# Mutating an antibody Fv against a Hymenobacter TUDOR domain protein

The target was the hypervirulence associated protein TUDOR domain-containing protein from Hymenobacter.

Target sequence: MSKEPRSSTFSVGQRVEASHSNPKYNQRQGPITEKVGGGVYAVRFAERTRTVAKRTVTDPAETKNFKLGSLQLVAAAQAPDGEPGAAVQGTLFG

Starting Fv, with heavy (HC) and light (LC) chains each numbered sequentially: VH: QVQLLESGGKLVKPGGSLRLSCAASGFTFSKHRMIWIRQAPGKGLEWISYINQNNDFTIYADSLMGRFTISRDNAKNSLYLQMNSLRTEDTAVYYCARVPAVDEVRGSGNLYLDHWGQGTLVTVSS VL: DIVMTQSPLSLPVTPGEPASISCRSSQSLLDNDGNNLLEWYLQKPGQSPQLLIYLASNRFSGVPDRFSGSGSGTDFTLKISRVEAEDAGVYYCMQSFLFPLTFGGGTKVEIK

Backbone model:
Amino acid sequence: MSKEPRSSTFSVGQRVEASHSNPKYNQRQGPITEKVGGGVYAVRFAERTRTVAKRTVTDPAETKNFKLGSLQLVAAAQAPDGEPGAAVQGTLFG
Amino acid sequence: QVQLLESGGKLVKPGGSLRLSCAASGFTFSKHRMIWIRQAPGKGLEWISYINQNNDFTIYADSLMGRFTISRDNAKNSLYLQMNSLRTEDTAVYYCARVPAVDEVRGSGNLYLDHWGQGTLVTVSS
Amino acid sequence: DIVMTQSPLSLPVTPGEPASISCRSSQSLLDNDGNNLLEWYLQKPGQSPQLLIYLASNRFSGVPDRFSGSGSGTDFTLKISRVEAEDAGVYYCMQSFLFPLTFGGGTKVEIK
Repeated sequence: MSKEPRSSTFSVGQRVEASHSNPKYNQRQGPITEKVGGGVYAVRFAERTRTVAKRTVTDPAETKNFKLGSLQLVAAAQAPDGEPGAAVQGTLFG
Repeated sequence: QVQLLESGGKLVKPGGSLRLSCAASGFTFSKHRMIWIRQAPGKGLEWISYINQNNDFTIYADSLMGRFTISRDNAKNSLYLQMNSLRTEDTAVYYCARVPAVDEVRGSGNLYLDHWGQGTLVTVSS
Repeated sequence: DIVMTQSPLSLPVTPGEPASISCRSSQSLLDNDGNNLLEWYLQKPGQSPQLLIYLASNRFSGVPDRFSGSGSGTDFTLKISRVEAEDAGVYYCMQSFLFPLTFGGGTKVEIK
């Protein structure tokens, strides 16, 4: 039996981190820009650079689709000993 | 004015292959996600496959066991379904269907199917 | 997979009378934005399916207002306030909450 979704879904504007087998997409973060439906979301990645074998590799900005199980919410910021307000999530797209 | 027209359905033997086409007209094809759905004779509707606007994201029903491939050619306004290793249970009318284009002001798309083609019959029999 | 269960299987209706079709899902179709990801389609005899209702309750363009959808979570209803001869056919609900997309078994509406 495949792992069930945790009963939660994402909303447009939430920031997520992707899991993917291609290093170009793995551990990239960005906002959800579209609910595709069926548990699929579009995520917009800003351009990033990374070092591979002492070379700089540029991963260009792009939008890519992911299934729910390949995404995790990213905390809005490193929280102090208080919880970031719900406003981070609830005020982005009503 | 929106039209979707499937073609390529015919009688094939088990183990055979067949490629279905869906010709689109009357709208900007490249802006629309597309879906294949089939209906066995006298039976209900079964989702087969989904493709995004540009071939880089596809999903298939598990029941197909990797035998079918969805693709599209936006320059030709055409959607395709390549079917391999056909079995008698693949006998059905195959429909292509369109998902509405995403509104640029709103990022919430839903997978409702606002236009369907007429269907093309695939019969798999000895 | 989300199982969709429709009732009744067959629904004979006298013209001008109301009709009601039930659809239940094996899990909630309500998303974080408060949308119920459920659609209704009609397949008239000899035709391909056509969209009637999206997001449980929104009539698609050109659909007469005698059609209405309601419900939330796991229980959904399609109502026709006064059935006309052209409403004959098989009605299907579909969930778009999770792939694989799944349909109910259909409700055949017959005009007596």

All structures and binding effects described here were computed, not measured.

## 1. LC D33→T

LC D33→T was disfavored by the calculation relative to the starting Fv, which remained the baseline. In CDR-L1, the aspartate had formed a hydrogen bond with target S11 and a salt bridge with target K35. Threonine made no lasting contact, suggesting that a neutral hydroxyl could not stand in for the carboxylate.

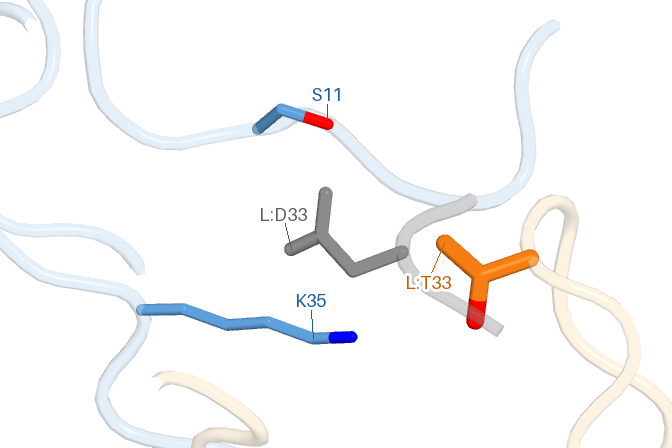
LC D33→T beside target S11 and K35, with the old side chain gray, the new one orange and target residues blue. Throughout, dashed lines are the polar contacts of just the one model drawn; some don't hold up in repeat predictions, and the text doesn't count them.

## 2. LC D31→Y

LC D31→Y came out far behind in the prediction. This CDR-L1 aspartate had also paired with target K35. The tyrosine candidate could not be placed reliably, so lost charge and added bulk were only plausible explanations.

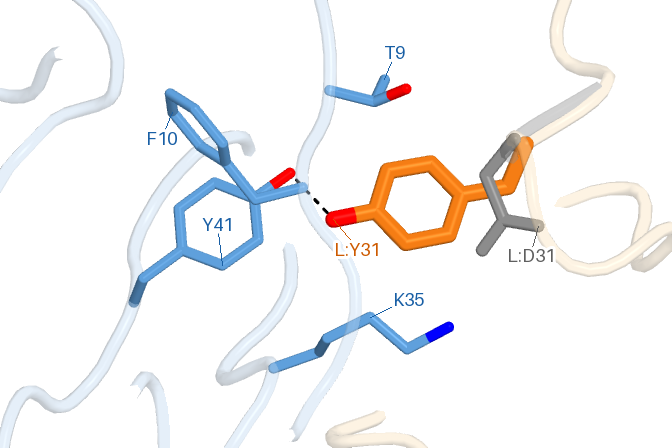
LC D31→Y with target T9, F10, K35 and Y41.

## 3. HC D56→I + HC F57→K

The predicted effect of HC D56→I + HC F57→K was negative. In CDR-H2, D56 had only grazed target K64, whereas F57 had rested against target V40 and N65. Losing that aromatic packing may have mattered, but the new pose was uncertain and the mutations were not tested separately.

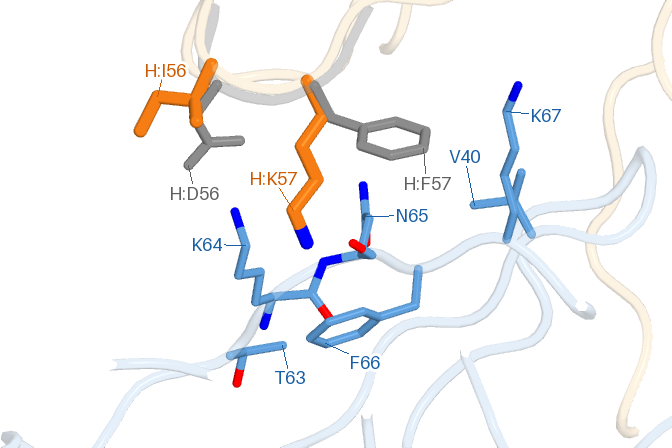
HC D56→I + HC F57→K laid onto the baseline pose, near target V40, K64, N65 and K67.

## 4. HC N110→G + LC N32→D

HC N110→G + LC N32→D was about level by the score and was not kept. In CDR-H3, N110 had brushed target K35 and V36, and glycine brushed only the latter. In CDR-L1, D32 preserved most of the asparagine's contacts with target T9, trading a hydrogen bond to that residue's backbone for one to target S7. These changes may have been minor or may have offset each other.

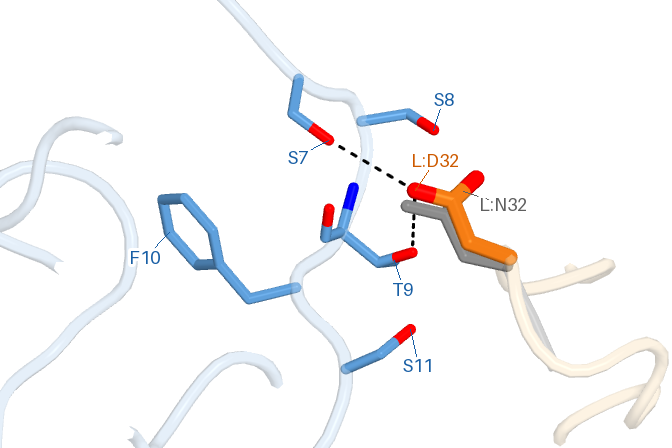
LC N32→D beside target S7 through S11.

## 5. HC F57→D

The calculation strongly disfavored HC F57→D. No dependable pose emerged, but a short, charged side chain was probably a poor substitute for the ring against target V40 and N65, since stripping water from a carboxylate is costly.

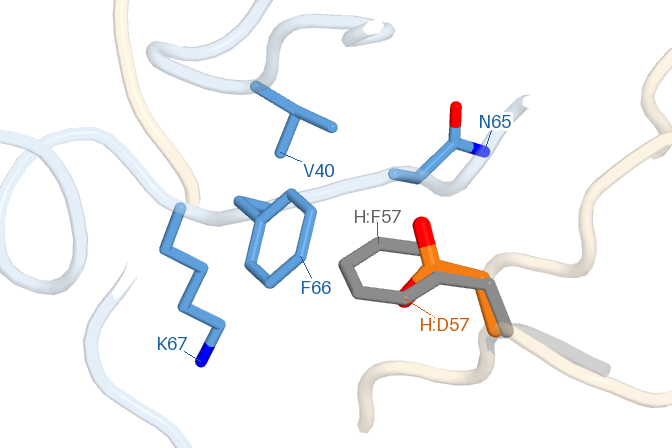
HC F57→D laid onto the baseline pose, with target V40, N65, F66 and K67.

## 6. HC V105→T + HC G107→R

HC V105→T + HC G107→R came out ahead in the prediction and became the baseline. Neither side chain at CDR-H3 position 105 engaged the target consistently. HC G107 had skimmed target E34 and K35, while the long arginine packed against target V12. That added reach was a plausible source of the gain, although the threonine could also have contributed.

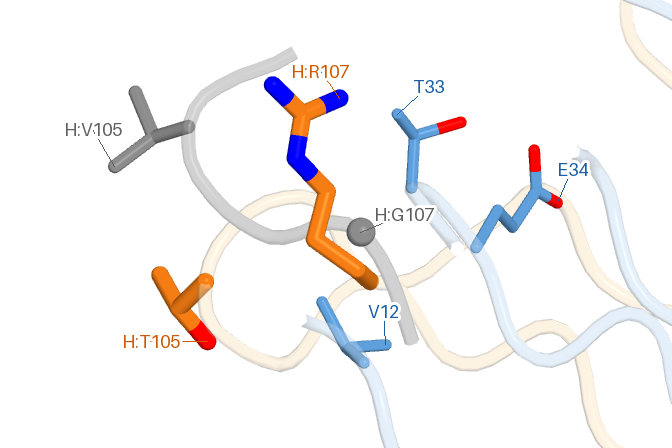
HC V105→T + HC G107→R with target V12, T33 and E34.

## 7. LC L30→S + LC D33→W

By the score, LC L30→S + LC D33→W was far inferior to the new baseline. LC L30 had made only glancing contact with target S7, while LC D33 had bonded to target S11 and K35. The candidate's pose was unresolved. Removing the acid probably hurt, as in candidate 1, but tryptophan's bulk or the leucine's loss could have added to the cost.

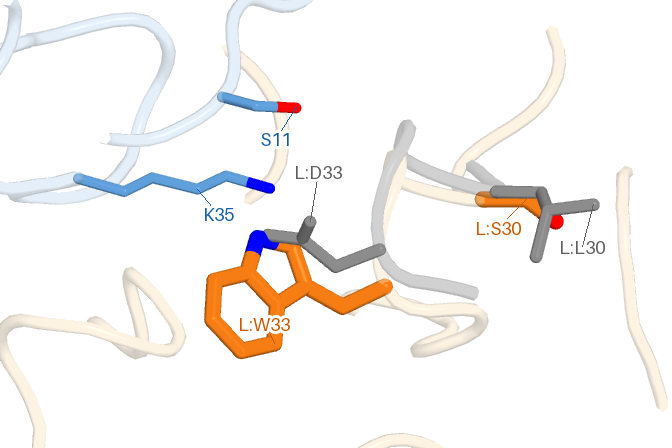
LC L30→S + LC D33→W with target S11 and K35.

## 8. HC G109→S

For HC G109→S, the predicted effect was negative. In the baseline, this CDR-H3 glycine lay in light contact with target K35 and V36. Serine gained a backbone-to-backbone hydrogen bond with target K35, so the contacts did not explain the result. The loop may have needed glycine's conformational freedom.

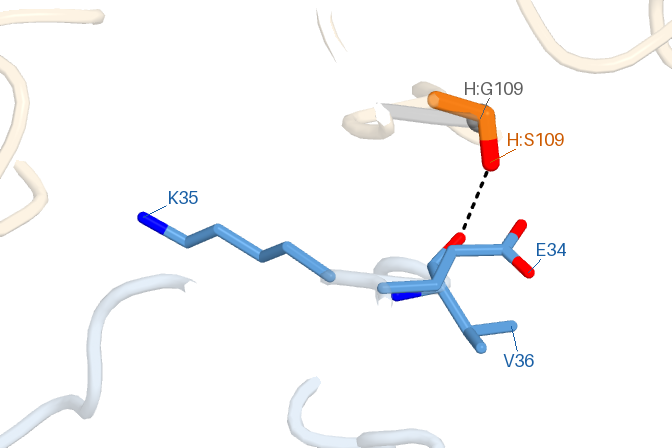
HC G109→S beside target E34, K35 and V36.

## 9. HC S108→D + LC F97→G

HC S108→D + LC F97→G fell behind in the prediction. HC position 108 stayed marginally in touch with target K35, and the new acid formed no salt bridge. In CDR-L3, glycine retained the backbone hydrogen bond with target G39 but lost the ring's packing against target S7 and T9, the likelier cause of the decline.

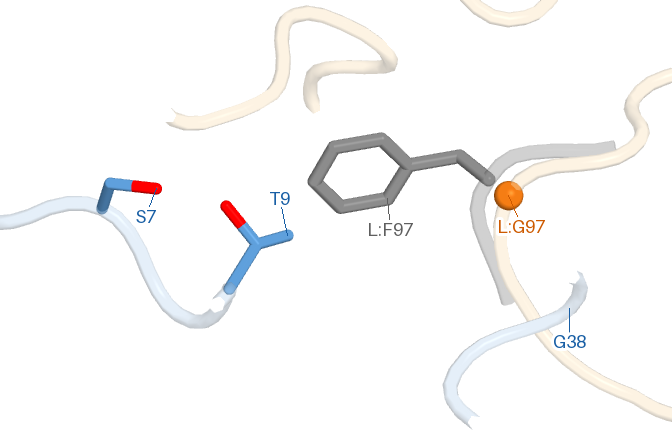
LC F97→G with target S7, T9 and G38.

## 10. HC G109→F

HC G109→F was inferior by the score. Where glycine had brushed target K35 and V36, phenylalanine skimmed target E34 through G37 without settling against any of them. With both a small polar and a large aromatic replacement disfavored, the position appeared to prefer having no side chain.

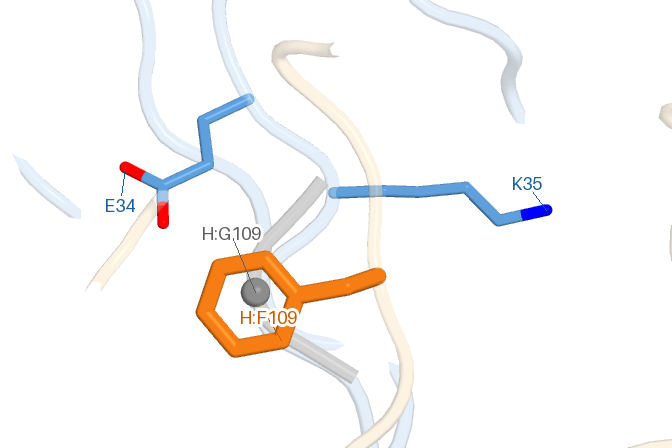
HC G109→F near target E34 and K35, with the old binder laid onto the new pose.

## 11. HC F57→I + HC R107→A

HC F57→I + HC R107→A was heavily disfavored by the calculation. Isoleucine kept contact with target N65 but exchanged target V40 for V36. Alanine gave up the arginine's packing and scarcely reached target V12 and K35.

Elsewhere, HC Y50 gained packing against target V36 and LC F99 against target G37, while HC V102 lost its packing against target E34. The new contacts apparently failed to compensate for shrinking both side chains.

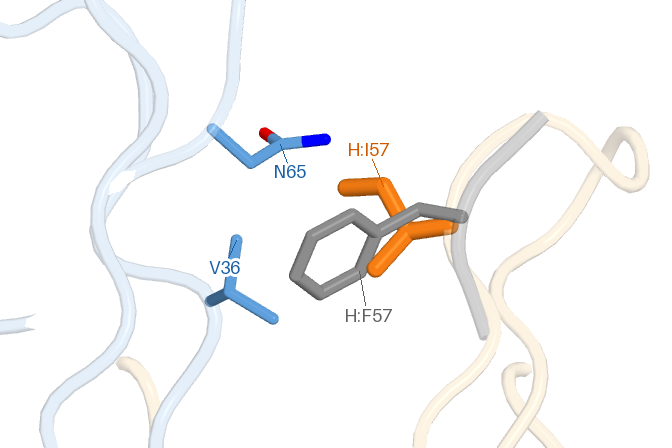
HC F57→I near target V36 and N65, with the old binder laid onto the new pose.

## 12. LC F99→Y

LC F99→Y came out behind in the prediction. Both CDR-L3 residues made a backbone hydrogen bond with target G38 and lay against target G38 and V40. The contacts thus offered no explanation, though the added hydroxyl may have been poorly accommodated beside a nonpolar surface.

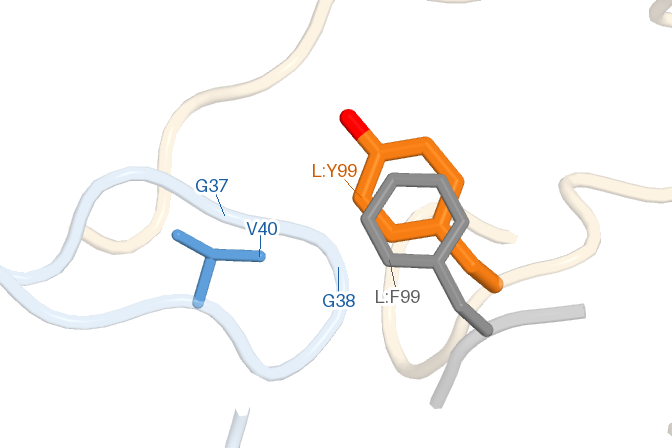
LC F99→Y with target G37, G38 and V40.

## 13. LC L30→V + LC N32→D

LC L30→V + LC N32→D had a strongly negative predicted effect. Valine lost the leucine's faint contact with target S7. Aspartate still engaged target T9 but dropped the hydrogen bond to its backbone, this time without gaining one to target S7. Because LC N32→D had been tolerated in candidate 4, the leucine may have helped shape CDR-L1, although the different baseline and partner mutation left this uncertain.

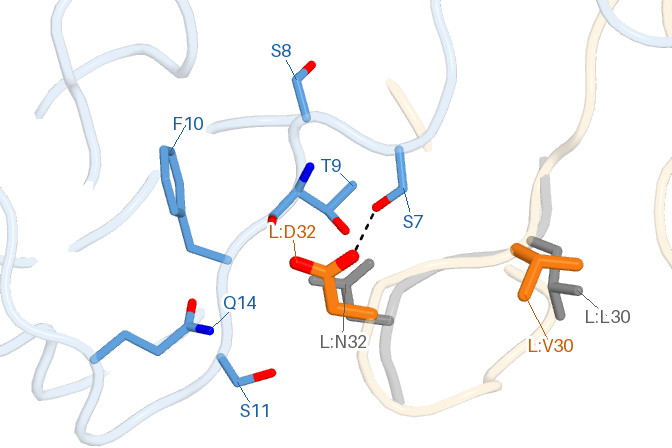
LC L30→V + LC N32→D with target S7 through S11 and Q14.

## 14. HC G109→D + LC F99→Y

HC G109→D + LC F99→Y was far inferior by the score. Aspartate packed against target K35, which glycine had only grazed, but formed no salt bridge. Tyrosine again kept the phenylalanine's contacts. The drop exceeded that for LC F99→Y alone, suggesting a further penalty for replacing HC G109.

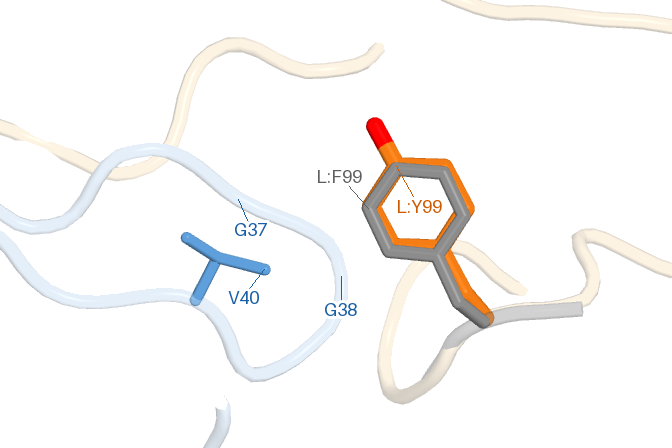
LC F99→Y beside target G37, G38 and V40.

## 15. LC S96→D

The calculation favored LC S96→D, and the mutation joined the baseline. Serine and aspartate made the same backbone hydrogen bond from CDR-L3 to target G38, so direct contacts did not account for the gain. Longer-range electrostatics or an effect on loop shape were possibilities.

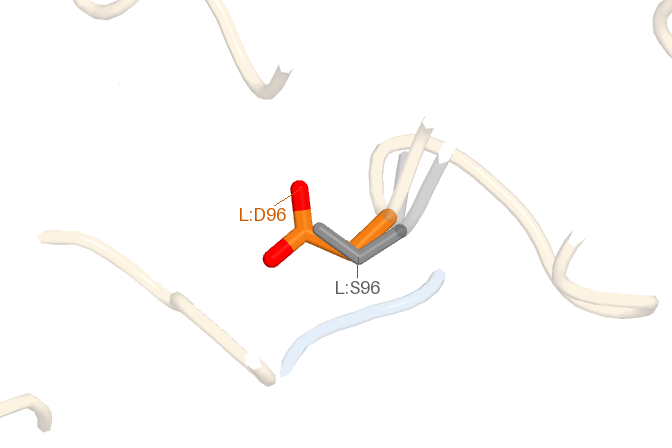
LC S96→D, with no target residue close enough to be drawn.

## 16. HC V99→L + HC R107→L

HC V99→L + HC R107→L was superior by the score and was carried forward. CDR-H3 position 99 had no persistent target contact before or after. HC L107 packed against target V12 as arginine had, suggesting that this contact needed nonpolar reach more than charge. Meanwhile, target E34 lost a salt bridge with HC R33 and packing with HC V102. The contacts left the gain unexplained, and neither mutation could be credited alone.

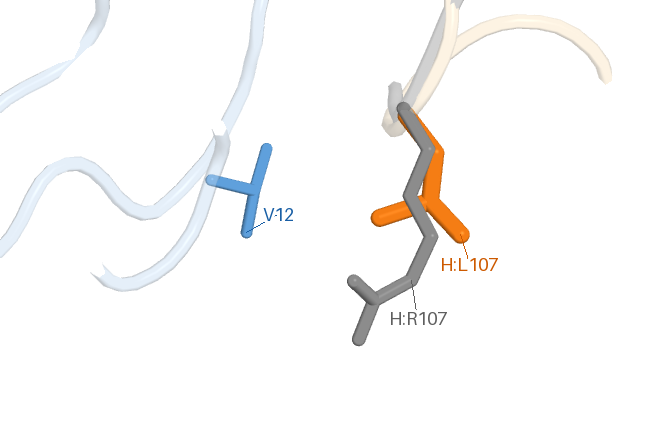
HC R107→L beside target V12.

## The resulting design

Candidate 16 was the best overall and came out far ahead of the start in the prediction. It carried HC V99→L + HC V105→T + HC G107→L + LC S96→D.

Final sequence: VH: QVQLLESGGKLVKPGGSLRLSCAASGFTFSKHRMIWIRQAPGKGLEWISYINQNNDFTIYADSLMGRFTISRDNAKNSLYLQMNSLRTEDTAVYYCARLPAVDETRLSGNLYLDHWGQGTLVTVSS VL: DIVMTQSPLSLPVTPGEPASISCRSSQSLLDNDGNNLLEWYLQKPGQSPQLLIYLASNRFSGVPDRFSGSGSGTDFTLKISRVEAEDAGVYYCMQDFLFPLTFGGGTKVEIK

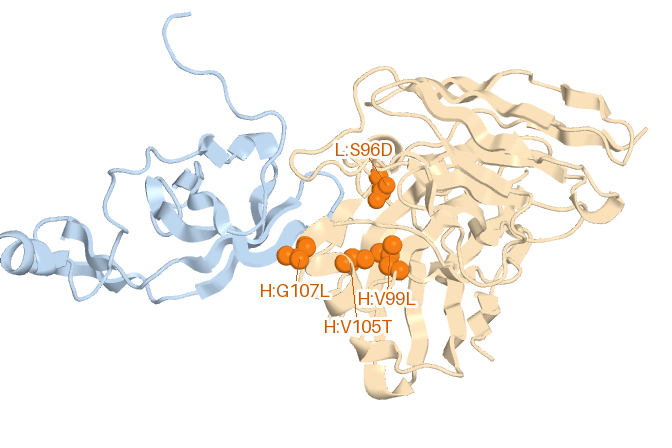
The final complex, with the target pale blue, the binder pale orange and side chains that differ from the start as orange spheres.

## What this target wants from a binder

In CDR-L1, the predictions favored acids at LC 31 and 33, both paired with target K35. Between them, LC N32 hydrogen-bonded to target T9. They also favored phenylalanines at HC 57 and LC 99, against target V40, and probably at LC 97, against target T9. The CDR-L3 backbone bonded to target G38 and G39, with aspartate preferred over serine at LC 96.

In CDR-H3, the favored pattern was glycine at HC 109 and a side chain at HC 107 long enough to pack against target V12. The confidently modelled final interface also included residues that were never varied: HC R33 bonded to the backbone of target V36, HC R106 engaged target T33 through K35, and HC L111 lay against target G37.

The predictions argued against removing the CDR-L1 acids, putting charge at HC 57, adding a hydroxyl at LC 99 or giving HC 109 a side chain. Replacing LC L30 also looked risky, though it was tested only alongside other mutations.